Q: What are the two sequences?

A: The target is a DUF1579 domain-containing protein, or possibly one domain of it: MTRSSNVDQLNILIGEWETTVPERDVQGRTTFEWLESGGFLIQRSTVQQPDYPDSISVIGATGSDGALQQHYFDSRGVARIYDVVLKDNVLLIFRDGPDWPQRFVGHVSEDGNTIHARLERGTYPGGPLEHDFDMVYSRVRAR

The starting design is a 66-residue helical minibinder: MTVEEELAEYLRKVPPETRRAYLRELAAQGFPVFELHYRAYLLFPEGQGRREIEEIVREYARRRAR

The predicted pose of the binder on its target:
Amino acid sequence: MTRSSNVDQLNILIGEWETTVPERDVQGRTTFEWLESGGFLIQRSTVQQPDYPDSISVIGATGSDGALQQHYFDSRGVARIYDVVLKDNVLLIFRDGPDWPQRFVGHVSEDGNTIHARLERGTYPGGPLEHDFDMVYSRVRAR
Amino acid sequence: MTVEEELAEYLRKVPPETRRAYLRELAAQGFPVFELHYRAYLLFPEGQGRREIEEIVREYARRRAR
Repeated sequence: MTRSSNVDQLNILIGEWETTVPERDVQGRTTFEWLESGGFLIQRSTVQQPDYPDSISVIGATGSDGALQQHYFDSRGVARIYDVVLKDNVLLIFRDGPDWPQRFVGHVSEDGNTIHARLERGTYPGGPLEHDFDMVYSRVRAR
Repeated sequence: MTVEEELAEYLRKVPPETRRAYLRELAAQGFPVFELHYRAYLLFPEGQGRREIEEIVREYARRRAR
């Protein structure tokens, strides 16, 4: 089965990652795997601290132009749609609202074993984005 | 547990109008994940997911007939 070229760019994410939020001493786990039946990237995340939700996301193309979206669902019953861009080892995941905008900017290291990410949040569509927290993904088994 | 079963567990927690809106949007776009959501919906108990899917499929049939 052949995936679209935009979806194929997501191969750099495949695998298991330890995730940390250094500012808050929070740890978790994120995995990315291909769903063989349909060309989707499945992202699963858990956090060791009990107040944080578990989540699953489905990432894939949204039509013939190959634009990518992430469809996010978590254990609280939250459902969100984000736009996804991966270019030149920069992973951008964002939404504009309608309530508050969010942006994730992740830089994948040259060896593919680390992602340094900044998360940002605003309070209204079209408004400024402020730093929320930094996050580090470290591949559980380096390539 | 399959990805479909896992997704169904999460989707059941999403408010019904929200998850139906997602399904309609995916079906309208021809987005490849529609099939995955479709399969997950069929795992809902008491036929709820089947009824929601049938509504969407009928919508598509009318659009195609035009």

Q: Where does the binder sit?

A: It lies across the target's strands, covering hydrophobic Leu35, Phe40, Ile42, Ile56, Val58, Phe73 and Ile81, along with charged Arg44 and the loop residues Asp54 and Ser75. Three binder helices contribute. All structures and outcomes here are in silico predictions, with binding judged by a model's interface score rather than measured. Each round mutates the template, meaning the best binder so far.

Q: How does L7S+K13M fare?

A: Both sit in the binder's first helix, Leu7 against target Phe73 and Lys13 against target Ser75. The variant ranks far worse, and the model cannot place it reliably. Serine may be too small to cover the aromatic ring, but the two effects cannot be separated.

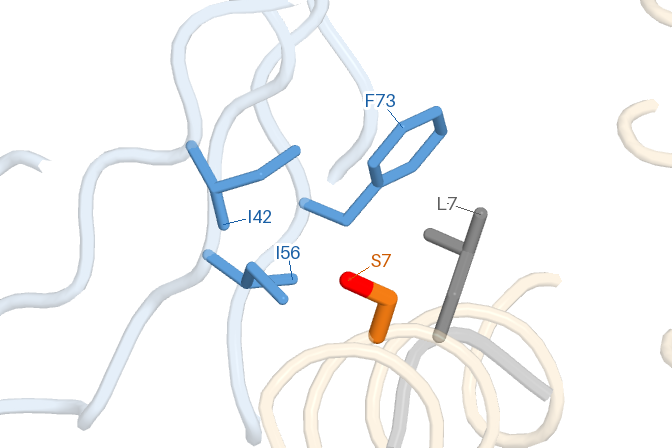
L7S is overlaid on the template's pose near target Ile42, Ile56 and Phe73, with the old side chain gray, the new one orange and target residues blue. Throughout, dashed lines are the polar contacts of just the one model drawn; the text counts only contacts that most of the models share.

Q: What about Y10E+F31S?

A: Binder Tyr10, in the first helix, spans target Asp54 to Ile56 and Phe73 to Ser75, while Phe31, in a binder loop, grazes target Thr62. Predicted binding is greatly reduced, with no dependable pose. Glutamate would replace a broad ring with a negative charge near two target aspartates, though F31S may also contribute.

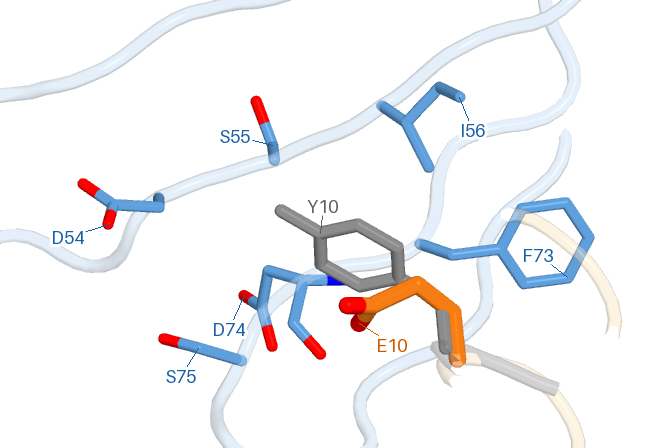
Y10E is shown with target Asp54, Ser55, Ile56, Phe73, Asp74 and Ser75.

Q: And F31V by itself?

A: The binder's Phe31 has only that faint contact with target Thr62. The mutation is predicted to be very harmful, leaving the binder's position uncertain. The contacts do not explain this; perhaps valine's branching near the backbone suits the loop poorly.

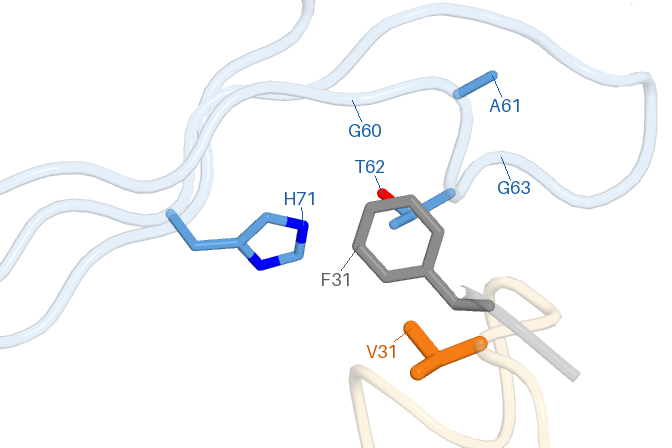
F31V is shown near target Ala61, Thr62 and His71.

Q: What does Y10M do?

A: It replaces the binder tyrosine lying between target Ile56, Phe73 and their neighboring loops. The variant is far inferior by the score, and no trustworthy complex emerges. Methionine is hydrophobic, but its flexible chain probably cannot reproduce a flat ring with a polar tip.

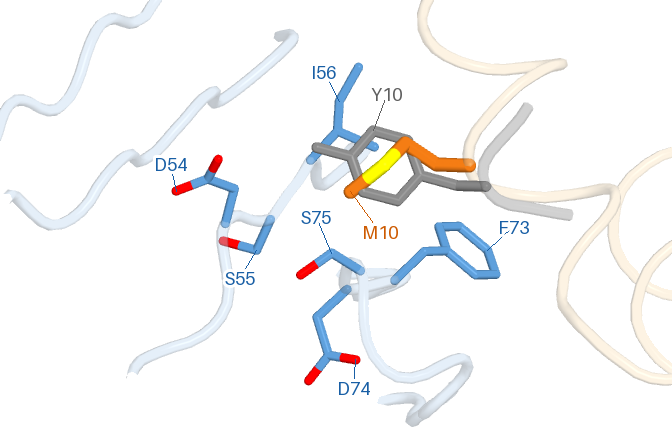
Y10M appears among target Asp54, Ile56, Phe73 and Ser75.

Q: How about Y10L+K13F?

A: These binder positions are one helical turn apart, and both original residues touch target Ser75. The pair ranks much worse, without a reliable pose. Leucine may lack tyrosine's reach, and a ring at position 13 apparently does not compensate, although neither mutation is isolated.

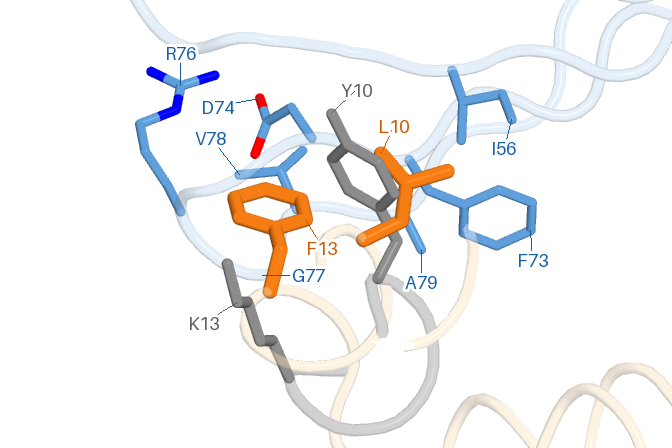
Y10L+K13F is overlaid on the template's pose near target Ile56, Phe73, Asp74 and Gly77.

Q: What happens with L11M+L26T?

A: Binder Leu11, in the first helix, rests on target Phe73, and Leu26, in the second, brushes target His71. Predicted binding is improved, and this becomes the template. Met11 keeps the Phe73 contact, Thr26 sits against His71, and binder Leu7 gains target Ile56. Flexible methionine may settle well against the ring, but either mutation could be responsible.

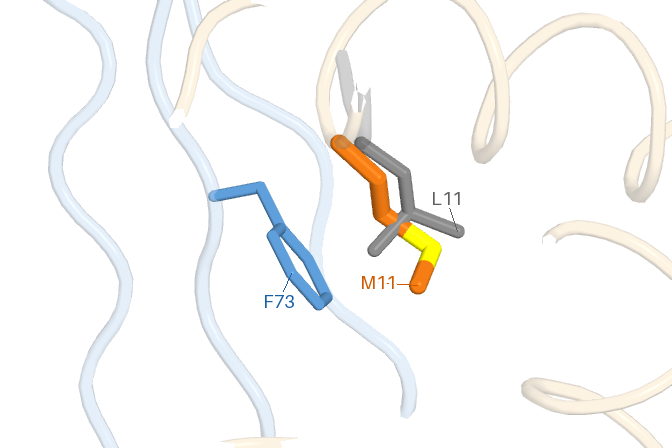
L11M is shown beside target Phe73.

Q: How does E6Q compare?

A: Glu6, in the binder's first helix, touches target Ile56 and forms a salt bridge with target Arg44. The variant ranks worse. Gln6 still hydrogen-bonds to Arg44 but loses the charge pairing and the Ile56 contact, while binder His37 leaves target Val58. Since the two side chains are similar in size, the charge probably matters.

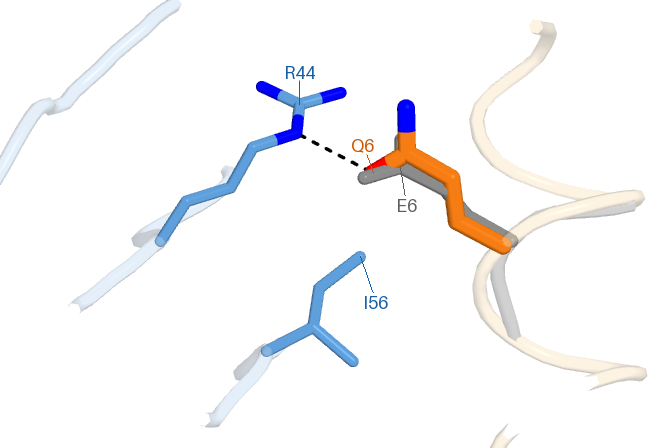
E6Q is shown with target Arg44 and Ile56.

Q: And E6D+V33K?

A: Binder Glu6 pairs with target Arg44, and Val33, in the binder's third helix, meets target Phe40 and His71. Together the mutations are predicted to be very harmful, and the docking is uncertain. Aspartate keeps the charge but may fall short of Arg44, while lysine brings a charge to a largely nonpolar contact. Either could account for the drop.

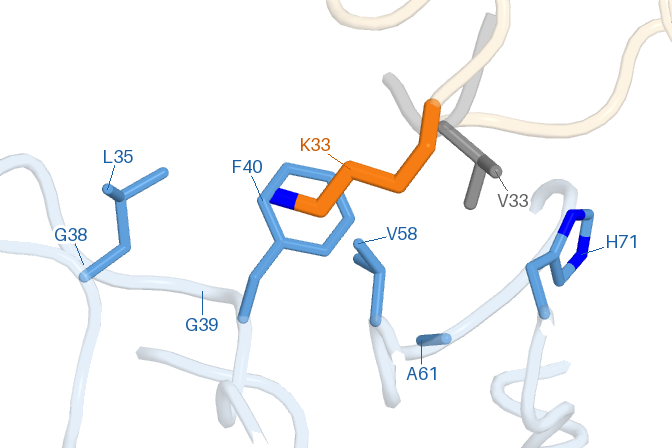
V33K is overlaid on the template's pose near target Phe40, Val58 and His71.

Q: What comes of L7Y+L36P?

A: Binder Leu7 now touches target Ile56, Val58 and Phe73, and Leu36, in the third helix, touches target Leu35, Phe40 and Val58. Predicted binding is sharply reduced. Tyr7 retains leucine's partners, but Pro36 loses Val58 and binder Val33 loses target His71. Proline may distort the helix, though tyrosine's bulk could also be at fault.

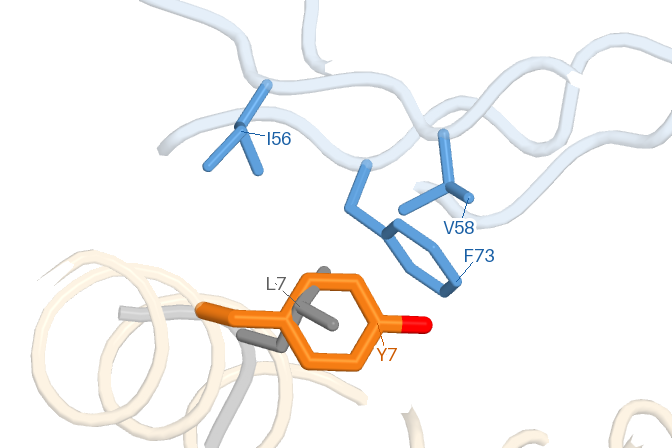
L7Y is shown with target Ile56, Val58 and Phe73.

Q: How does Y22A+V33L do?

A: Tyr22, in the binder's second helix, hydrogen-bonds to target His71 and lies against it, Phe73 and Ile81. Binder Val33 contacts target Phe40 and His71. By the score, this variant is far inferior, and it has no credible pose. Alanine would remove both ring and hydroxyl, and leucine might crowd its neighbors; their shares are unknown.

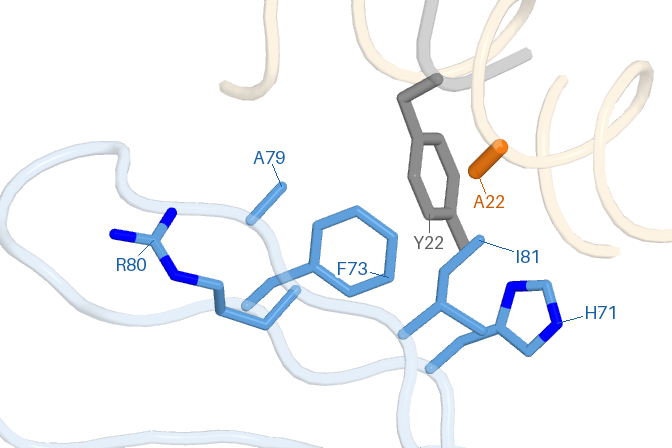
Y22A is shown near target His71, Phe73 and Ile81.

Q: What about Y10V?

A: In this template, binder Tyr10 contacts target Ser55, Ile56 and Phe73 to Ser75. The variant ranks far worse and cannot be positioned with confidence. As with methionine and leucine, hydrophobicity alone seems insufficient to replace the tyrosine.

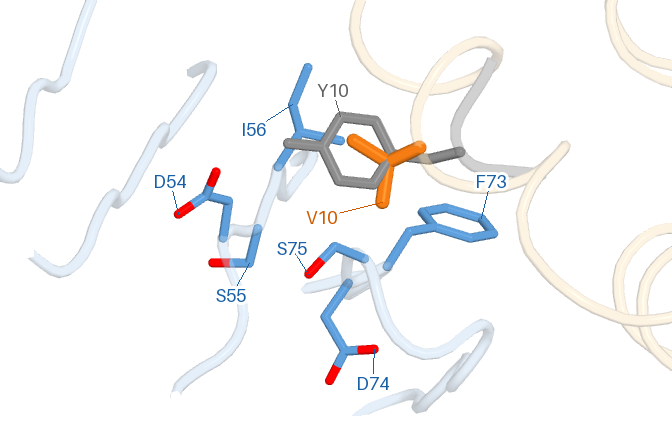
Y10V is overlaid on the template's pose near target Ser55, Ile56, Phe73 and Ser75.

Q: And V14Q?

A: Val14, in the loop after the binder's first helix, nestles against target Gly77 and Ala79. Predicted binding is much reduced, with no well-defined complex. Those tiny target residues allow a close approach, which probably suits a compact nonpolar side chain better than a longer polar one.

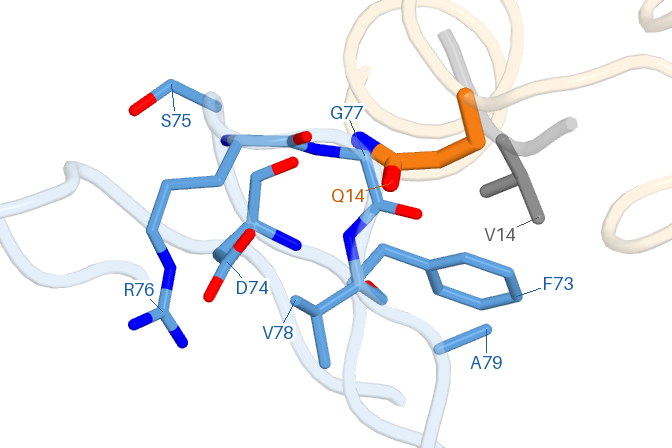
V14Q is overlaid on the template's pose near target Phe73, Gly77 and Ala79.

Q: What is the effect of L7A?

A: The binder's leucine covers target Ile56, Val58 and Phe73. Alanine there is predicted to be very harmful, and the model finds no convincing placement. A lone methyl group likely leaves a gap, as serine might have done.

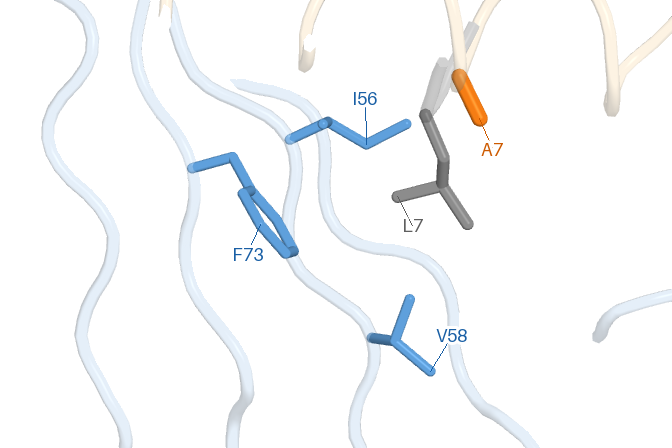
L7A is overlaid on the template's pose beside target Ile56, Val58 and Phe73.

Q: How about V3A+K13A?

A: Near opposite ends of the binder's first helix, Val3 touches target Leu35 and Ile42, and Lys13 touches target Ser75. The result is inferior by the score. Ala3 keeps only Ile42, and Ala13 merely skims target Gly77. Binder Val33 and His37 also lose target Phe40 and Val58, respectively. Trimming both ends may loosen the whole fit.

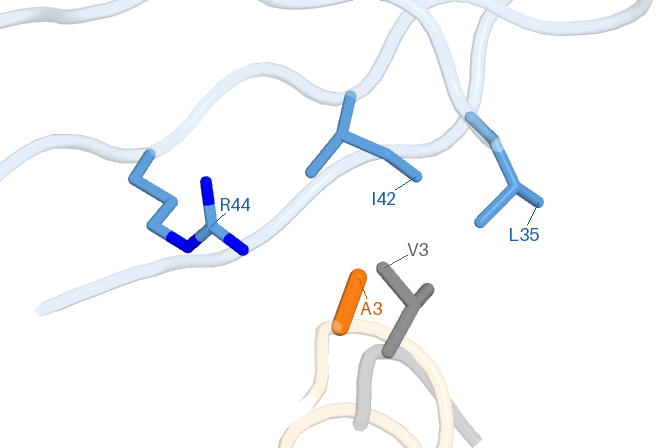
V3A is shown with target Leu35, Ile42 and Arg44.

Q: What does E25R+F31N give?

A: Glu25, in the binder's second helix, lies against target Ile81, while binder Phe31 has no consistent target contact. The pair ranks better and is carried forward as the template. Arg25 stays on Ile81, and Asn31 touches target Thr62 and hydrogen-bonds to target Gln69, although binder His37 loses target Val58. A small amide may suit this polar edge in a way valine cannot, but arginine could equally supply the gain.

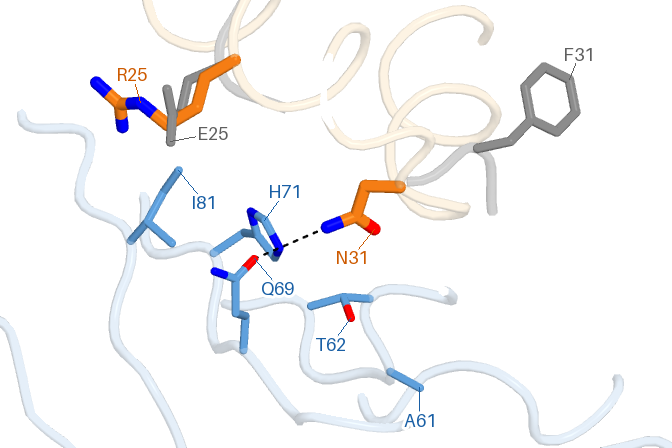
E25R+F31N is shown with target Ala61, Thr62, Gln69, His71 and Ile81.

Q: And L7Q?

A: Binder Leu7 still contacts target Ile56, Val58 and Phe73. Predicted binding is essentially unchanged, and the template keeps leucine. Gln7 retains only Ile56; binder Pro32 shifts from target Thr62 to Phe40, and binder Leu36 loses target Leu35. The contacts do not explain this tolerance. Glutamine is closer to leucine in size than alanine or serine, so filling space may matter here, though the template has also changed.

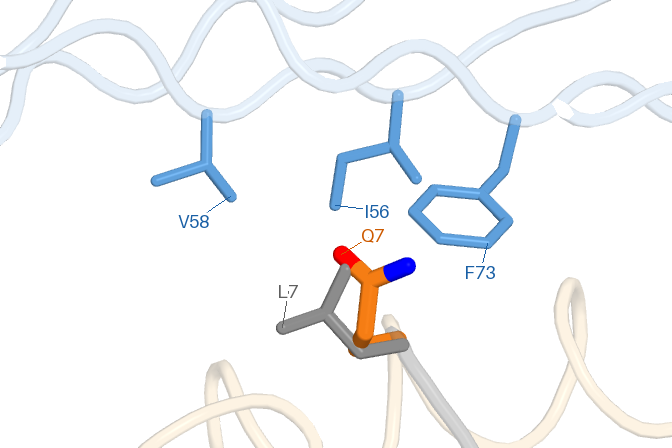
L7Q is shown with target Ile56, Val58 and Phe73.

Q: What about T26L?

A: This restores the binder's original leucine where Thr26 now only grazes target His71. It is superior by the score and becomes the template. Leu26 also makes little contact with His71, but binder Tyr10 and Asn31 gain hydrogen bonds to the backbones of target Ser55 and Thr62, respectively, and binder Pro32 gains target Phe40. Binder Leu7 loses target Ile56, Tyr22 no longer lies against target His71, and Asn31 loses its bond to target Gln69. The benefit may be indirect, since leucine favors helices more than threonine does. It also hints that L11M drove the earlier gain.

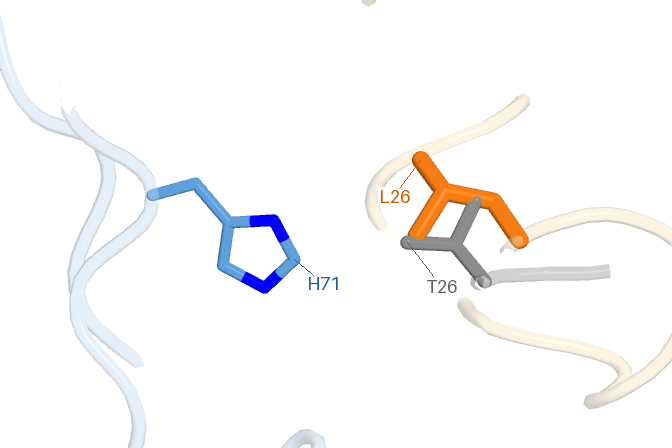
T26L is shown beside target His71.

Q: How does V3R+L36Y fare?

A: Binder Val3 touches target Leu35 and Ile42, and binder Leu36 touches target Leu35 and Val58. The variant ranks far worse, with its placement unresolved. Arginine would put a positive charge on a hydrophobic patch near target Arg44, and tyrosine may be too bulky, but neither is tried alone.

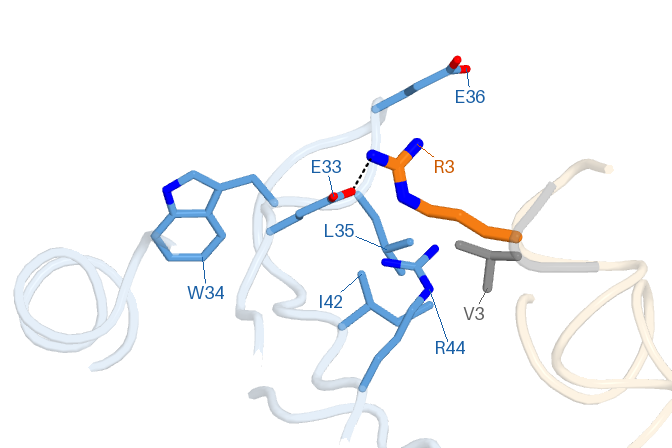
V3R is shown near target Leu35, Glu36, Ile42 and Arg44.

Q: Which design is best overall?

A: The template from the T26L round, which differs from the start by L11M+E25R+F31N, ranks far better than the starting design and has a confidently predicted interface: MTVEEELAEYMRKVPPETRRAYLRRLAAQGNPVFELHYRAYLLFPEGQGRREIEEIVREYARRRAR

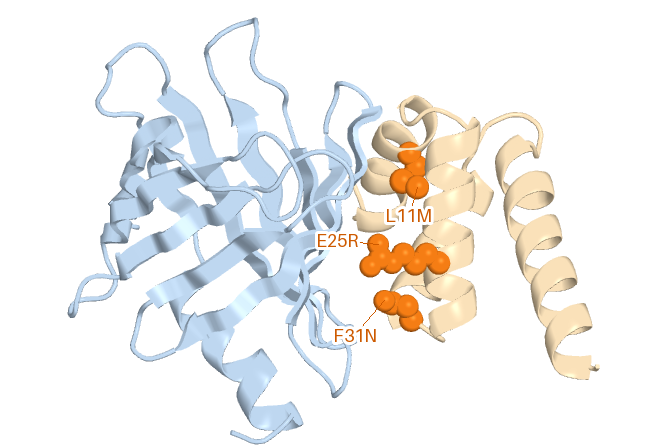
The final complex shows the target in pale blue, the binder in pale orange and the side chains that differ from the start as orange spheres.

Q: What does this target want from a binder?

A: The predictions favor a hydrophobic cover over its strands, with polar partners at the edges. The clearest preferences in the binder are Tyr10, which covers target Ile56 and Phe73 and bonds to the Ser55 backbone; Glu6, paired with target Arg44; and compact Val14 against target Gly77 and Ala79. Position 7 seems to need a medium-sized side chain, leucine or glutamine, and position 26 favors leucine over threonine.

Evidence from paired mutations is less certain. It supports keeping binder Val3, Val33 and Leu36 on the patch around target Leu35, Phe40 and Ile42, and binder Tyr22 beside target His71 and Phe73. It also favors binder Met11 on target Phe73, and Arg25 together with Asn31, by target Ile81 and Thr62.

The predictions argue against replacing the binder's Tyr10 with a nonaromatic residue, shrinking position 7 to alanine, neutralizing position 6, or putting glutamine at 14 or valine at 31. More tentatively, they disfavor positive charges on the hydrophobic patch and proline at position 36.